Engineer: The target is the HTH-type transcriptional regulator SarZ, from Bacillaceae: MEDQHLNYHSYLNLLRGALKVVEEDWQSAANDLGITQAEQHILWILFMEKKATMSKIAELGLWDLSTVMQIIKRLKSKQLVKTEKNENDLRVSYVTLTEKGAEIRKASSEKDHRFLQFIEHYGRSNQEFLEDFHSFLQTANSRFHGENFVRWVEKTSDFSKQ

The starting design is a 90-residue minibinder: SEVERVRRQVERLLEYFAANPDADDDDFDAFLFEILPLLPDDELDAVLDGLAADPRMGRRLRAFLAVLDARPRPEYDNIRRRARAALERA

Computed backbone of the complex, before any changes:
């Protein structure tokens, strides 16, 4: 009884605090670009995937499909994405970046992120811990979001940005 | 479970369509081709009956069926048959 209160409660509060920094930096970058944080995230998914159905976007972004439908509608009205039907698949539309959407995604890559800078600095003398922490996060995400999501994160983790 | 995730998505999409009369063909295509066929048969039949009974959704369901009739695909044979039956019952 008592063990479940002392260690794990502080972990949840500390994780919430660290996540807040990450979310603030993503929000700040999105504000500078005139888009929402969710819109920004979809632009990044489309950059990595080249093209994707709305259900694939929902899977990768951890959203309900109906939420993705609303966000894609807004992105289309901003002329940042477009939809195209596959000639060999008359029933499914794919979402791709427009030239303007690609420019906004690239500008997003040039924004600074305080938590990533902290991890880089902290990791210079704590590499083994960061490797274990990464493995812990993979395990948790696989349990709650499935192996396909984690594989996608691993596949896309090698993207270099200037 | 995976089936439970599909059930929740179907429920939320039905709510989305009820709240969004201007939802376009891309939205309905994603629902009808990618999500709805994943339901177990008895639940699939119940949803299809509801769509067929609604004048707007019934028109969309007929358009979906017409696409499948024009270009049959084995992976859609089950929903194609059940959609036709639901429209005939409506």
């Amino acid at each position: 009884m008592e063990d479940q209160h002392l260690n794990y409660h502080s972990y949840l509060n500390l994780l919430r605090g660290a996540l807040k920094v990450v979310e603030e930096d993503w929000q700040s970058a999105a504000n500078d670009l005139g888009i929402t944080q969710a819109e920004q995230h979809i632009l990044w998914i489309l950059f990595m995937e080249k093209k994707a159905t709305m259900s694939k976007i929902a899977e990768l972004g951890l959203w309900d499909l109906s939420t993705v439908m609303q966000i894609i509608k807004r992105l289309k009205s901003k002329q940042l994405v477009k939809t195209e039907k596959n000639e060999n698949d008359l029933r499914v539309s794919y979402v791709t970046l427009t030239e303007k959407g690609a420019e906004i995604r690239k500008a997003s890559s040039e924004k600074d992120h305080r938590f990533l800078q902290f991890i880089e600095h902290y990791g210079r003398s704590n590499q083994e811990f960061l490797e274990d922490f990464h493995s812990f996060l993979q395990t948790a995400n696989s349990r709650f979001h499935g192996e396909n999501f984690v594989r996608w994160v691993e596949k896309t983790s090698d993207f270099s940005k200037q | 479970s995976e089936v439970e995730r599909v059930r929740r998505q179907v429920e939320r999409l039905l709510e989305y369509f009820a709240a969004n009369p201007d939802a376009d063909d891309d939205d309905f295509d994603a629902f009808l081709f990618e999500i709805l066929p994943l339901l177990p048969d008895d639940e699939l039949d119940a949803v299809l009956d509801g769509l067929a009974a609604d004048p707007r959704m019934g028109r969309r369901l007929r358009a979906f069926l017409a696409v499948l009739d024009a270009r049959p695909r084995p992976e859609y044979d089950n929903i194609r048959r059940r959609a036709r039956a639901a429209l005939e019952r409506a």

How does it sit?

Analyst: Mostly through its first two helices and the loop between them. Binder L13, Y16, D27 and I35 cover a helical stretch of the target that includes L65 and M69. Binder D22, D24, D26 and D29 pair with the target's K73, K76 and K85, and binder R12 with target D64. All structures and outcomes here are computed, and none has been checked by experiment.

Engineer: In the first trial, do the binder mutations F33Y and R71Q compromise binding?

Analyst: No, the prediction roughly matches the start. In helix 2, F33 only grazes target R91 and V92, while tyrosine rests against R91. Loop position 71 stays at the fringe, near target L90. Neither mutation is kept.

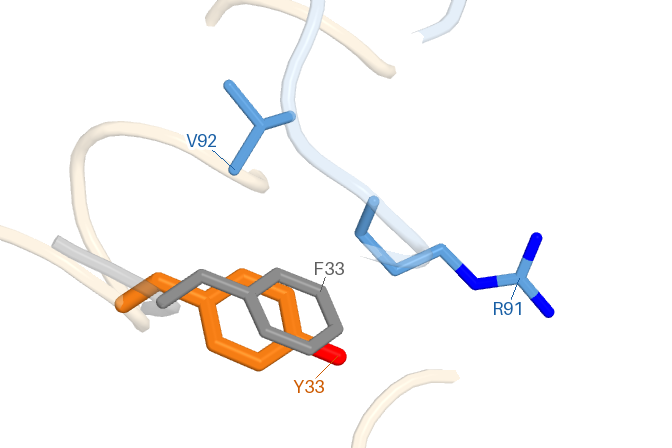
F33Y beside target R91 and V92, with the old side chain gray, the new one orange and target residues blue. Each close-up shows one of several predicted models, with close polar atoms joined by dashes; the text goes by what most predictions agree on, which may be fewer bonds.

Engineer: Is binding worse or better with D27N and F33M?

Analyst: Far worse, by prediction. Helix 2 loses the charge of D27, which lay against target M69, and the ring of F33. The complex cannot be modelled reliably, so there are no new contacts to interpret.

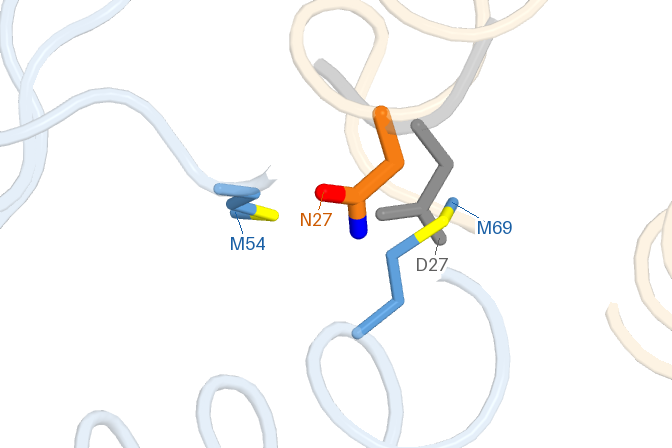
D27N near target M54 and M69.

Engineer: Predict the effect of A30V on complex formation.

Analyst: It is predicted to be favoured. From helix 2, alanine hardly reaches the target's M54, L65 and M69, whereas valine nestles against L65, M69 and V92. Its extra methyl groups probably fill a hydrophobic gap. This becomes the best design so far.

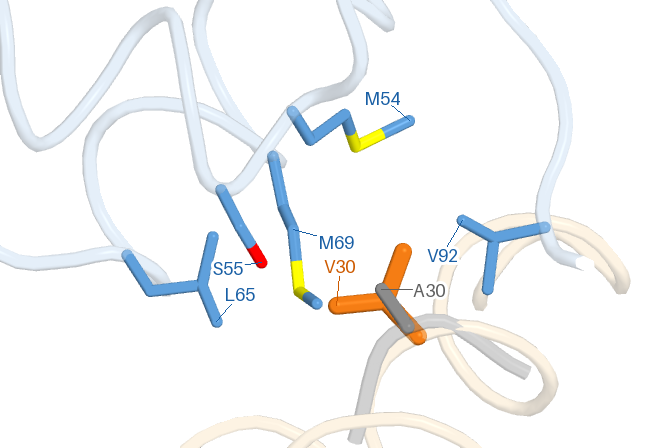
A30V among target M54, L65, M69 and V92.

Engineer: Do R12G and E34D compromise binding relative to that design?

Analyst: Yes, in the prediction. Glycine in helix 1 removes the salt bridge to target D64. In helix 2, the shorter aspartate loses E34's hydrogen bond to target S55 and its contact with V92. Either could matter, and both are dropped.

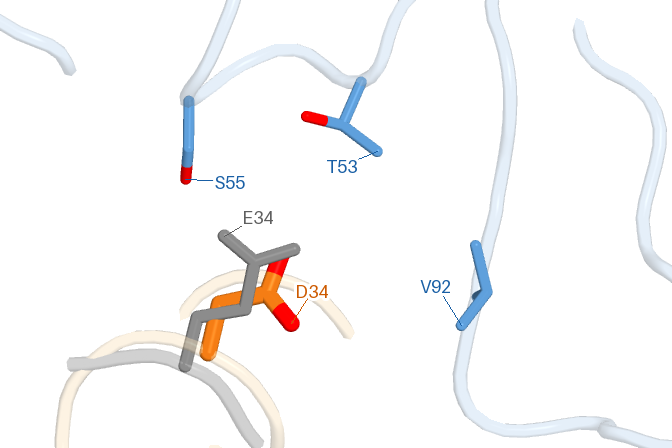
E34D near target T53, S55 and V92.

Engineer: Is binding worse or better with E75D?

Analyst: Neither; it is predicted to be about unchanged. This helix 5 position keeps its charge and has no lasting target contact with either residue. E75 stays.

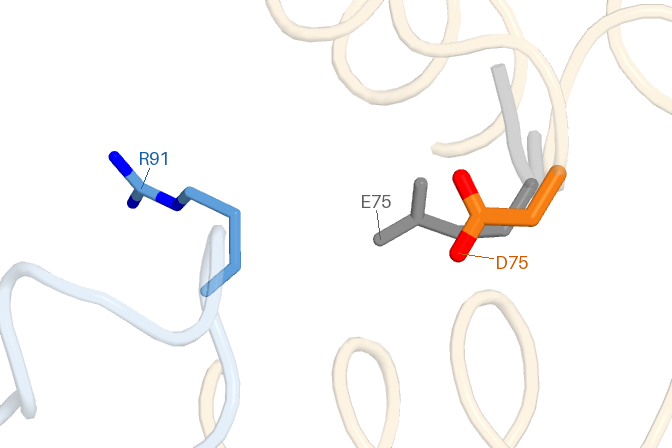
E75D near target R91.

Engineer: What do you predict for complex formation with Q9E and R56V?

Analyst: It is predicted to be disfavoured. In helix 1, Q9 just brushes target L65. Glutamate lies against D64 and L65 and hydrogen-bonds to the backbone of L65 and S66, though it brings like charge near D64. Position 56, in helix 4, makes no steady target contact either way. Binder D26 also loses its salt bridge to target K76. The pair is discarded.

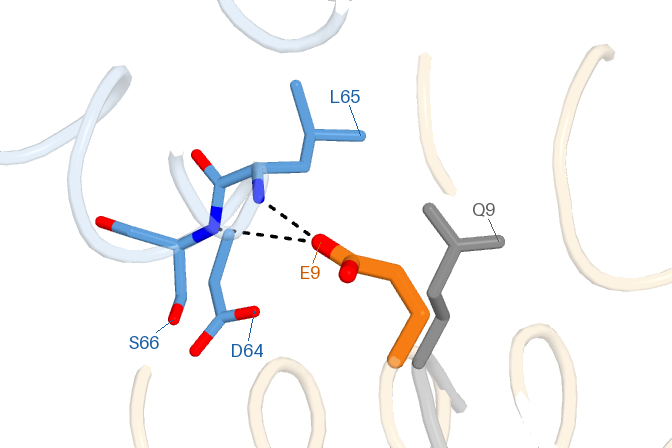
Q9E beside target D64, L65 and S66.

Engineer: Does Q9E with L44R compromise binding?

Analyst: No, it is a predicted improvement. E9 makes the same backbone hydrogen bonds, plausibly because a carboxylate suits the exposed NH groups at a helix's start. Position 44, in helix 3, has no steady target contact before or after. Elsewhere, binder R73 and E75 gain contacts with target D89 and R91. Since Q9E fares differently with different partners, it cannot take the credit alone. Both mutations carry forward.

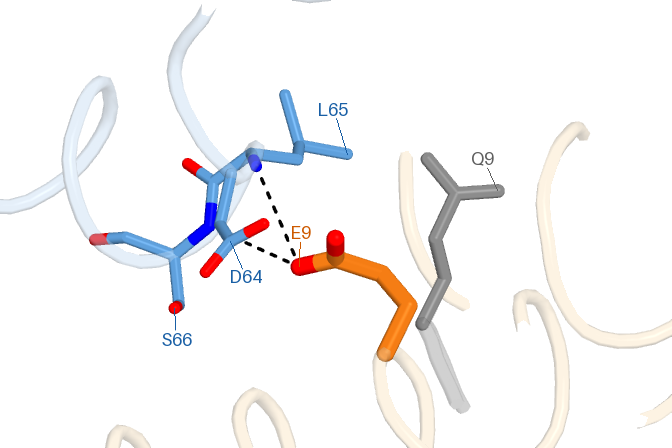
Q9E with target D64, L65 and S66.

Engineer: Is binding worse or better with Y16S?

Analyst: The prediction is far worse. The helix 1 tyrosine covers target M69 and Q70, and serine reaches neither. Binder L13 also slips off target L65, and D22 loses its salt bridge to K73. The ring seems to anchor this whole region, so it stays.

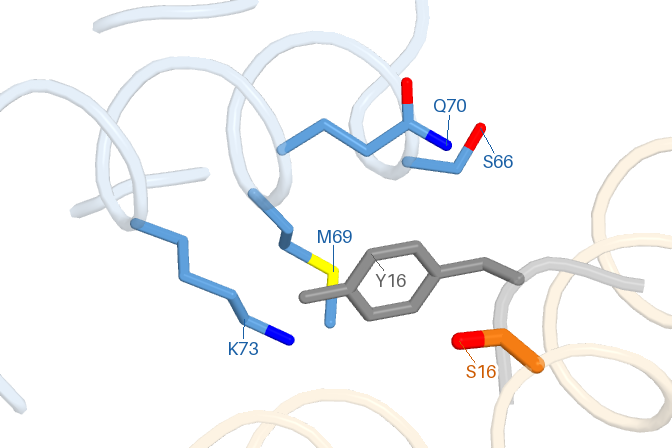
Y16S facing target S66, M69, Q70 and K73.

Engineer: Predict how R12G with V67R affects complex formation.

Analyst: It is predicted to be favoured. Glycine again gives up the salt bridge to target D64. In helix 4, V67 skims target L90, while arginine sits near the like-charged K85. Neither looks helpful locally, but binder R71 gains a salt bridge to target E87, which may contribute. R12's bridge appears dispensable in this setting, and the pair joins the best design so far.

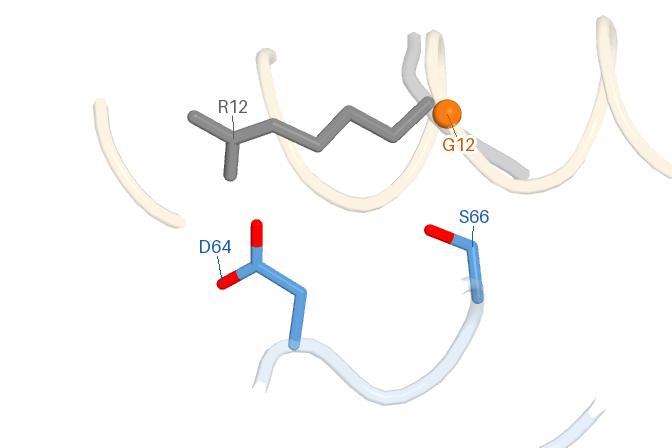
R12G near target D64 and S66.

Engineer: Do R71Y and Y76M compromise binding?

Analyst: Yes, they are predicted to. Tyrosine at 71 gives up arginine's salt bridge and backbone hydrogen bond to target E87. In helix 5, methionine still meets target R91, but loses Y76's contact with L90 and the hydrogen bond to its backbone. Both probably loosen the hold on this target loop, and neither is kept.

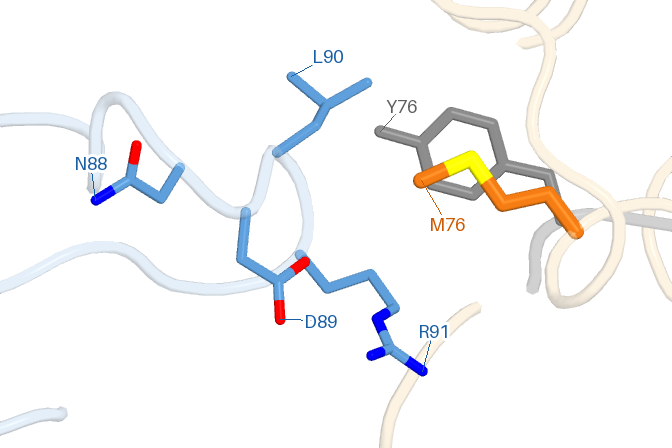
Y76M beside target N88, D89, L90 and R91.

Engineer: Is binding worse or better with D22E and F33Y?

Analyst: Far worse, in the prediction. Beforehand, binder loop residue D22 pairs with target K73, and F33 now lies against target L90 and R91. Afterwards no dependable arrangement emerges, so contacts cannot say why. F33Y was tolerated earlier, but with another partner and in a different background.

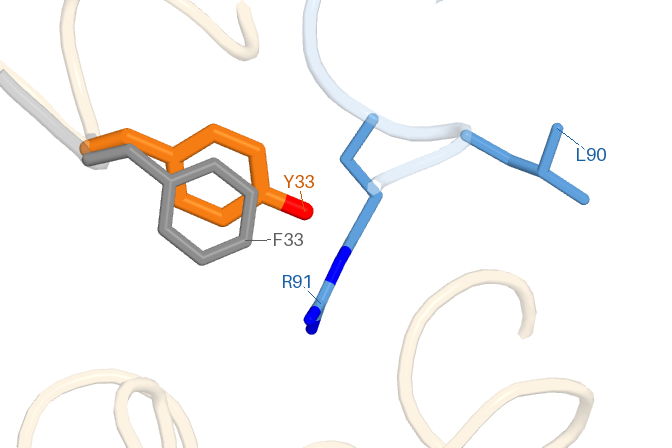
F33Y near target L90 and R91.

Engineer: What is the forecast for complex formation with D26Q and L68R?

Analyst: It is predicted to be strongly disfavoured. D26, in helix 2, forms a salt bridge with target K85 and a hydrogen bond with S93. Neutral glutamine loses both and hydrogen-bonds to T83 instead. Position 68, in helix 4, only grazes target L90 either way. The lost charge is a likely cause, though a disruptive arginine cannot be excluded. Both are dropped.

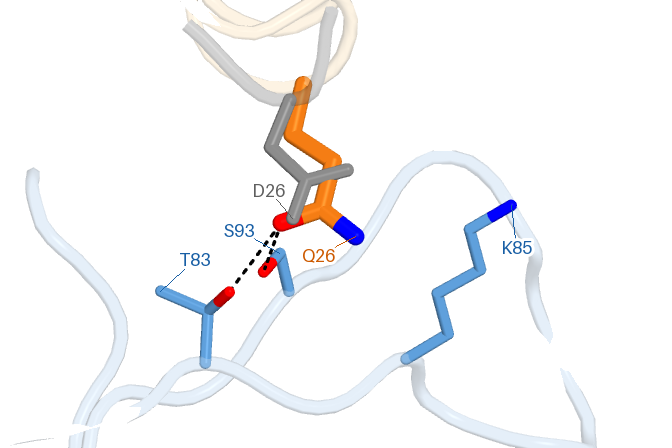
D26Q beside target T83, K85 and S93.

Engineer: Does D22E alone compromise binding?

Analyst: Yes, predicted binding falls. Glutamate keeps the salt bridge to target K73 and adds close contact with it, so the contacts don't explain the decline. Perhaps the shorter aspartate better suits the binder loop's shape.

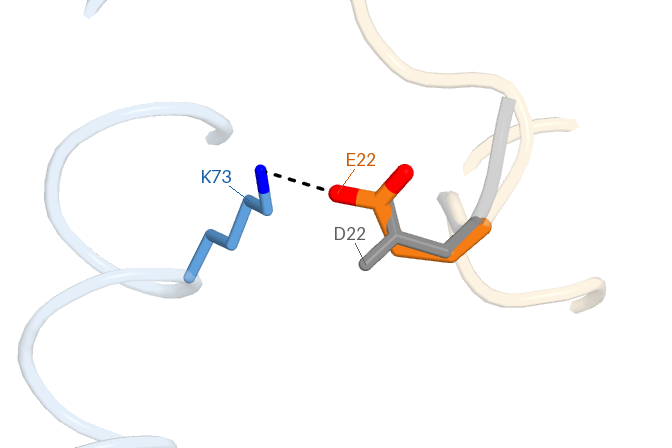
D22E beside target K73.

Engineer: Is binding worse or better with D22Y?

Analyst: It is predicted to be worse. Tyrosine loses the salt bridge to target K73 and finds no replacement. Taken with D22E, this suggests that both charge and length matter, and D22 stays.

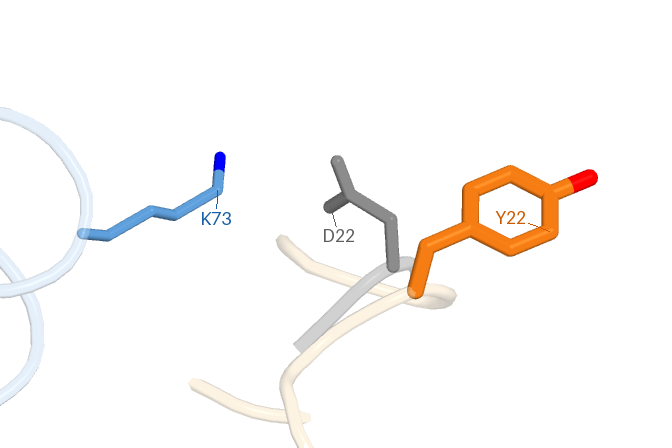
D22Y near target K73.

Engineer: Predict the outcome of D29W and E75D for complex formation.

Analyst: It is predicted to be disfavoured. In helix 2, tryptophan trades D29's salt bridge to target K85 for contact with K85 and L90. D75 gains a salt bridge to target R91, but binder R71 loses its own to E87. E75D alone was neutral, which points toward the tryptophan, although position 75 was not engaged then. Neither is kept.

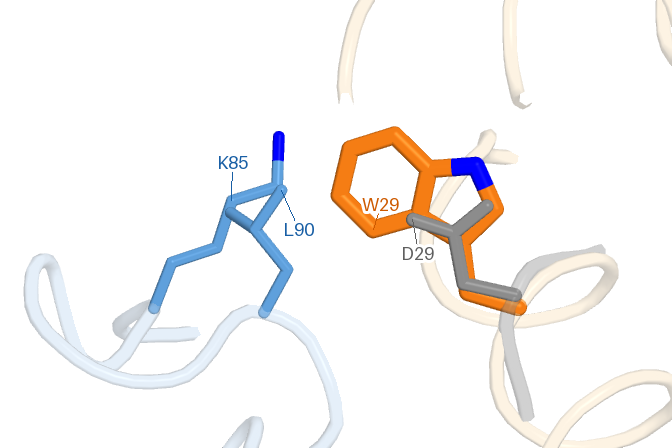
D29W beside target K85 and L90.

Engineer: Does L68V compromise binding?

Analyst: No, it about matches the best design so far in the prediction. Both side chains sit at the edge of target L90. Binder R71's salt bridge to target E87 disappears at no clear cost, so that bridge may not be essential. L68 stays.

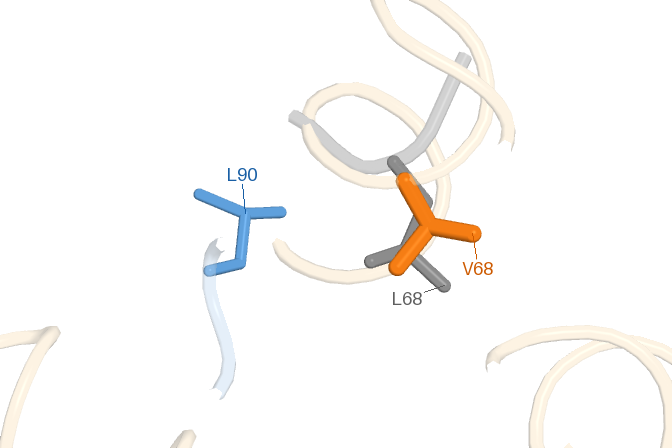
L68V near target L90.

Engineer: Is binding worse or better with D27V?

Analyst: It is predicted to be far worse. Valine keeps the contact with target M69 and adds M54, but helix 1 suffers: binder E9, L13 and Y16 lose contact with target D64, L65 and M69, respectively. The branched side chain may disturb how the helices sit. The design containing D27N also fared badly, consistent with a preference for aspartate, which stays.

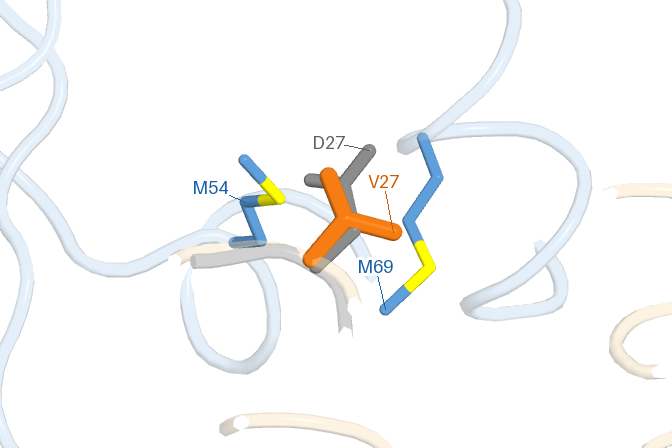
D27V beside target M54 and M69.

Engineer: What do you predict for complex formation with E9Y?

Analyst: It is predicted to be strongly disfavoured. Tyrosine still touches target D64 and removes the like-charge pairing, but loses the contact with L65 and the hydrogen bond to its backbone. Those interactions seem to outweigh the repulsion, although the ring's bulk could also hurt. E9 stays.

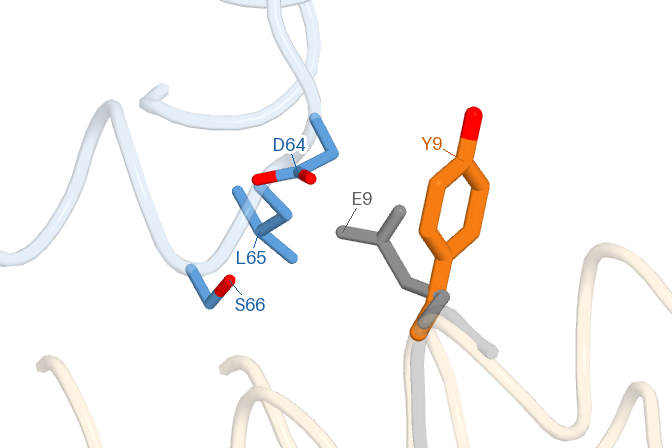
E9Y beside target D64, L65 and S66.

Engineer: Which design is best overall?

Analyst: The one carrying Q9E, R12G, A30V, L44R and V67R. It is predicted to bind far better than the start, with a confidently modelled interface.

Its sequence is: SEVERVRREVEGLLEYFAANPDADDDDFDVFLFEILPLLPDDERDAVLDGLAADPRMGRRLRAFLARLDARPRPEYDNIRRRARAALERA

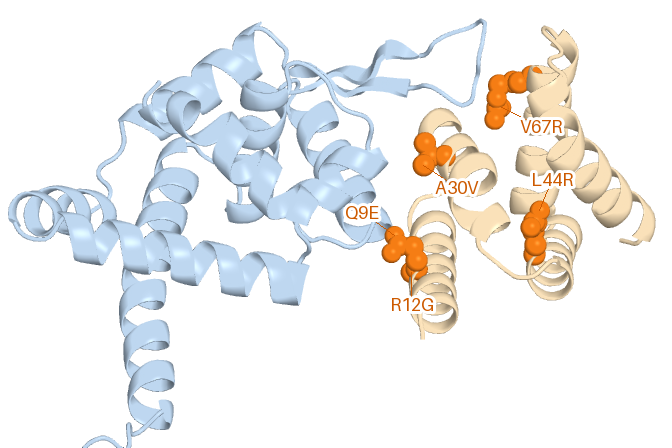
The final complex, with the target pale blue, the binder pale orange and side chains that differ from the start as orange spheres.

Engineer: So what does this target want from a binder?

Analyst: The predictions favour hydrophobic cover over target L65 and M69, supplied by binder L13, V30 and I35, with an aromatic ring at 16. Valine at 30 is the one gain traced to a single mutation. Beside that patch, they favour aspartate at binder 27 and glutamate at 9, where it reaches the target backbone.

The target's K73, K76 and K85 are met by aspartates at binder 22, 24, 26 and 29. Its loop from E87 to R91 is held by binder F33, R71, R73, E75 and Y76, through packing, salt bridges and backbone hydrogen bonds. Support for individual residues is weaker where they changed only in pairs, or never.

The predictions argue against shrinking Y16, lengthening D22, putting tyrosine at 9, or trading the interface aspartates for uncharged side chains, even when the replacement touches more of the target.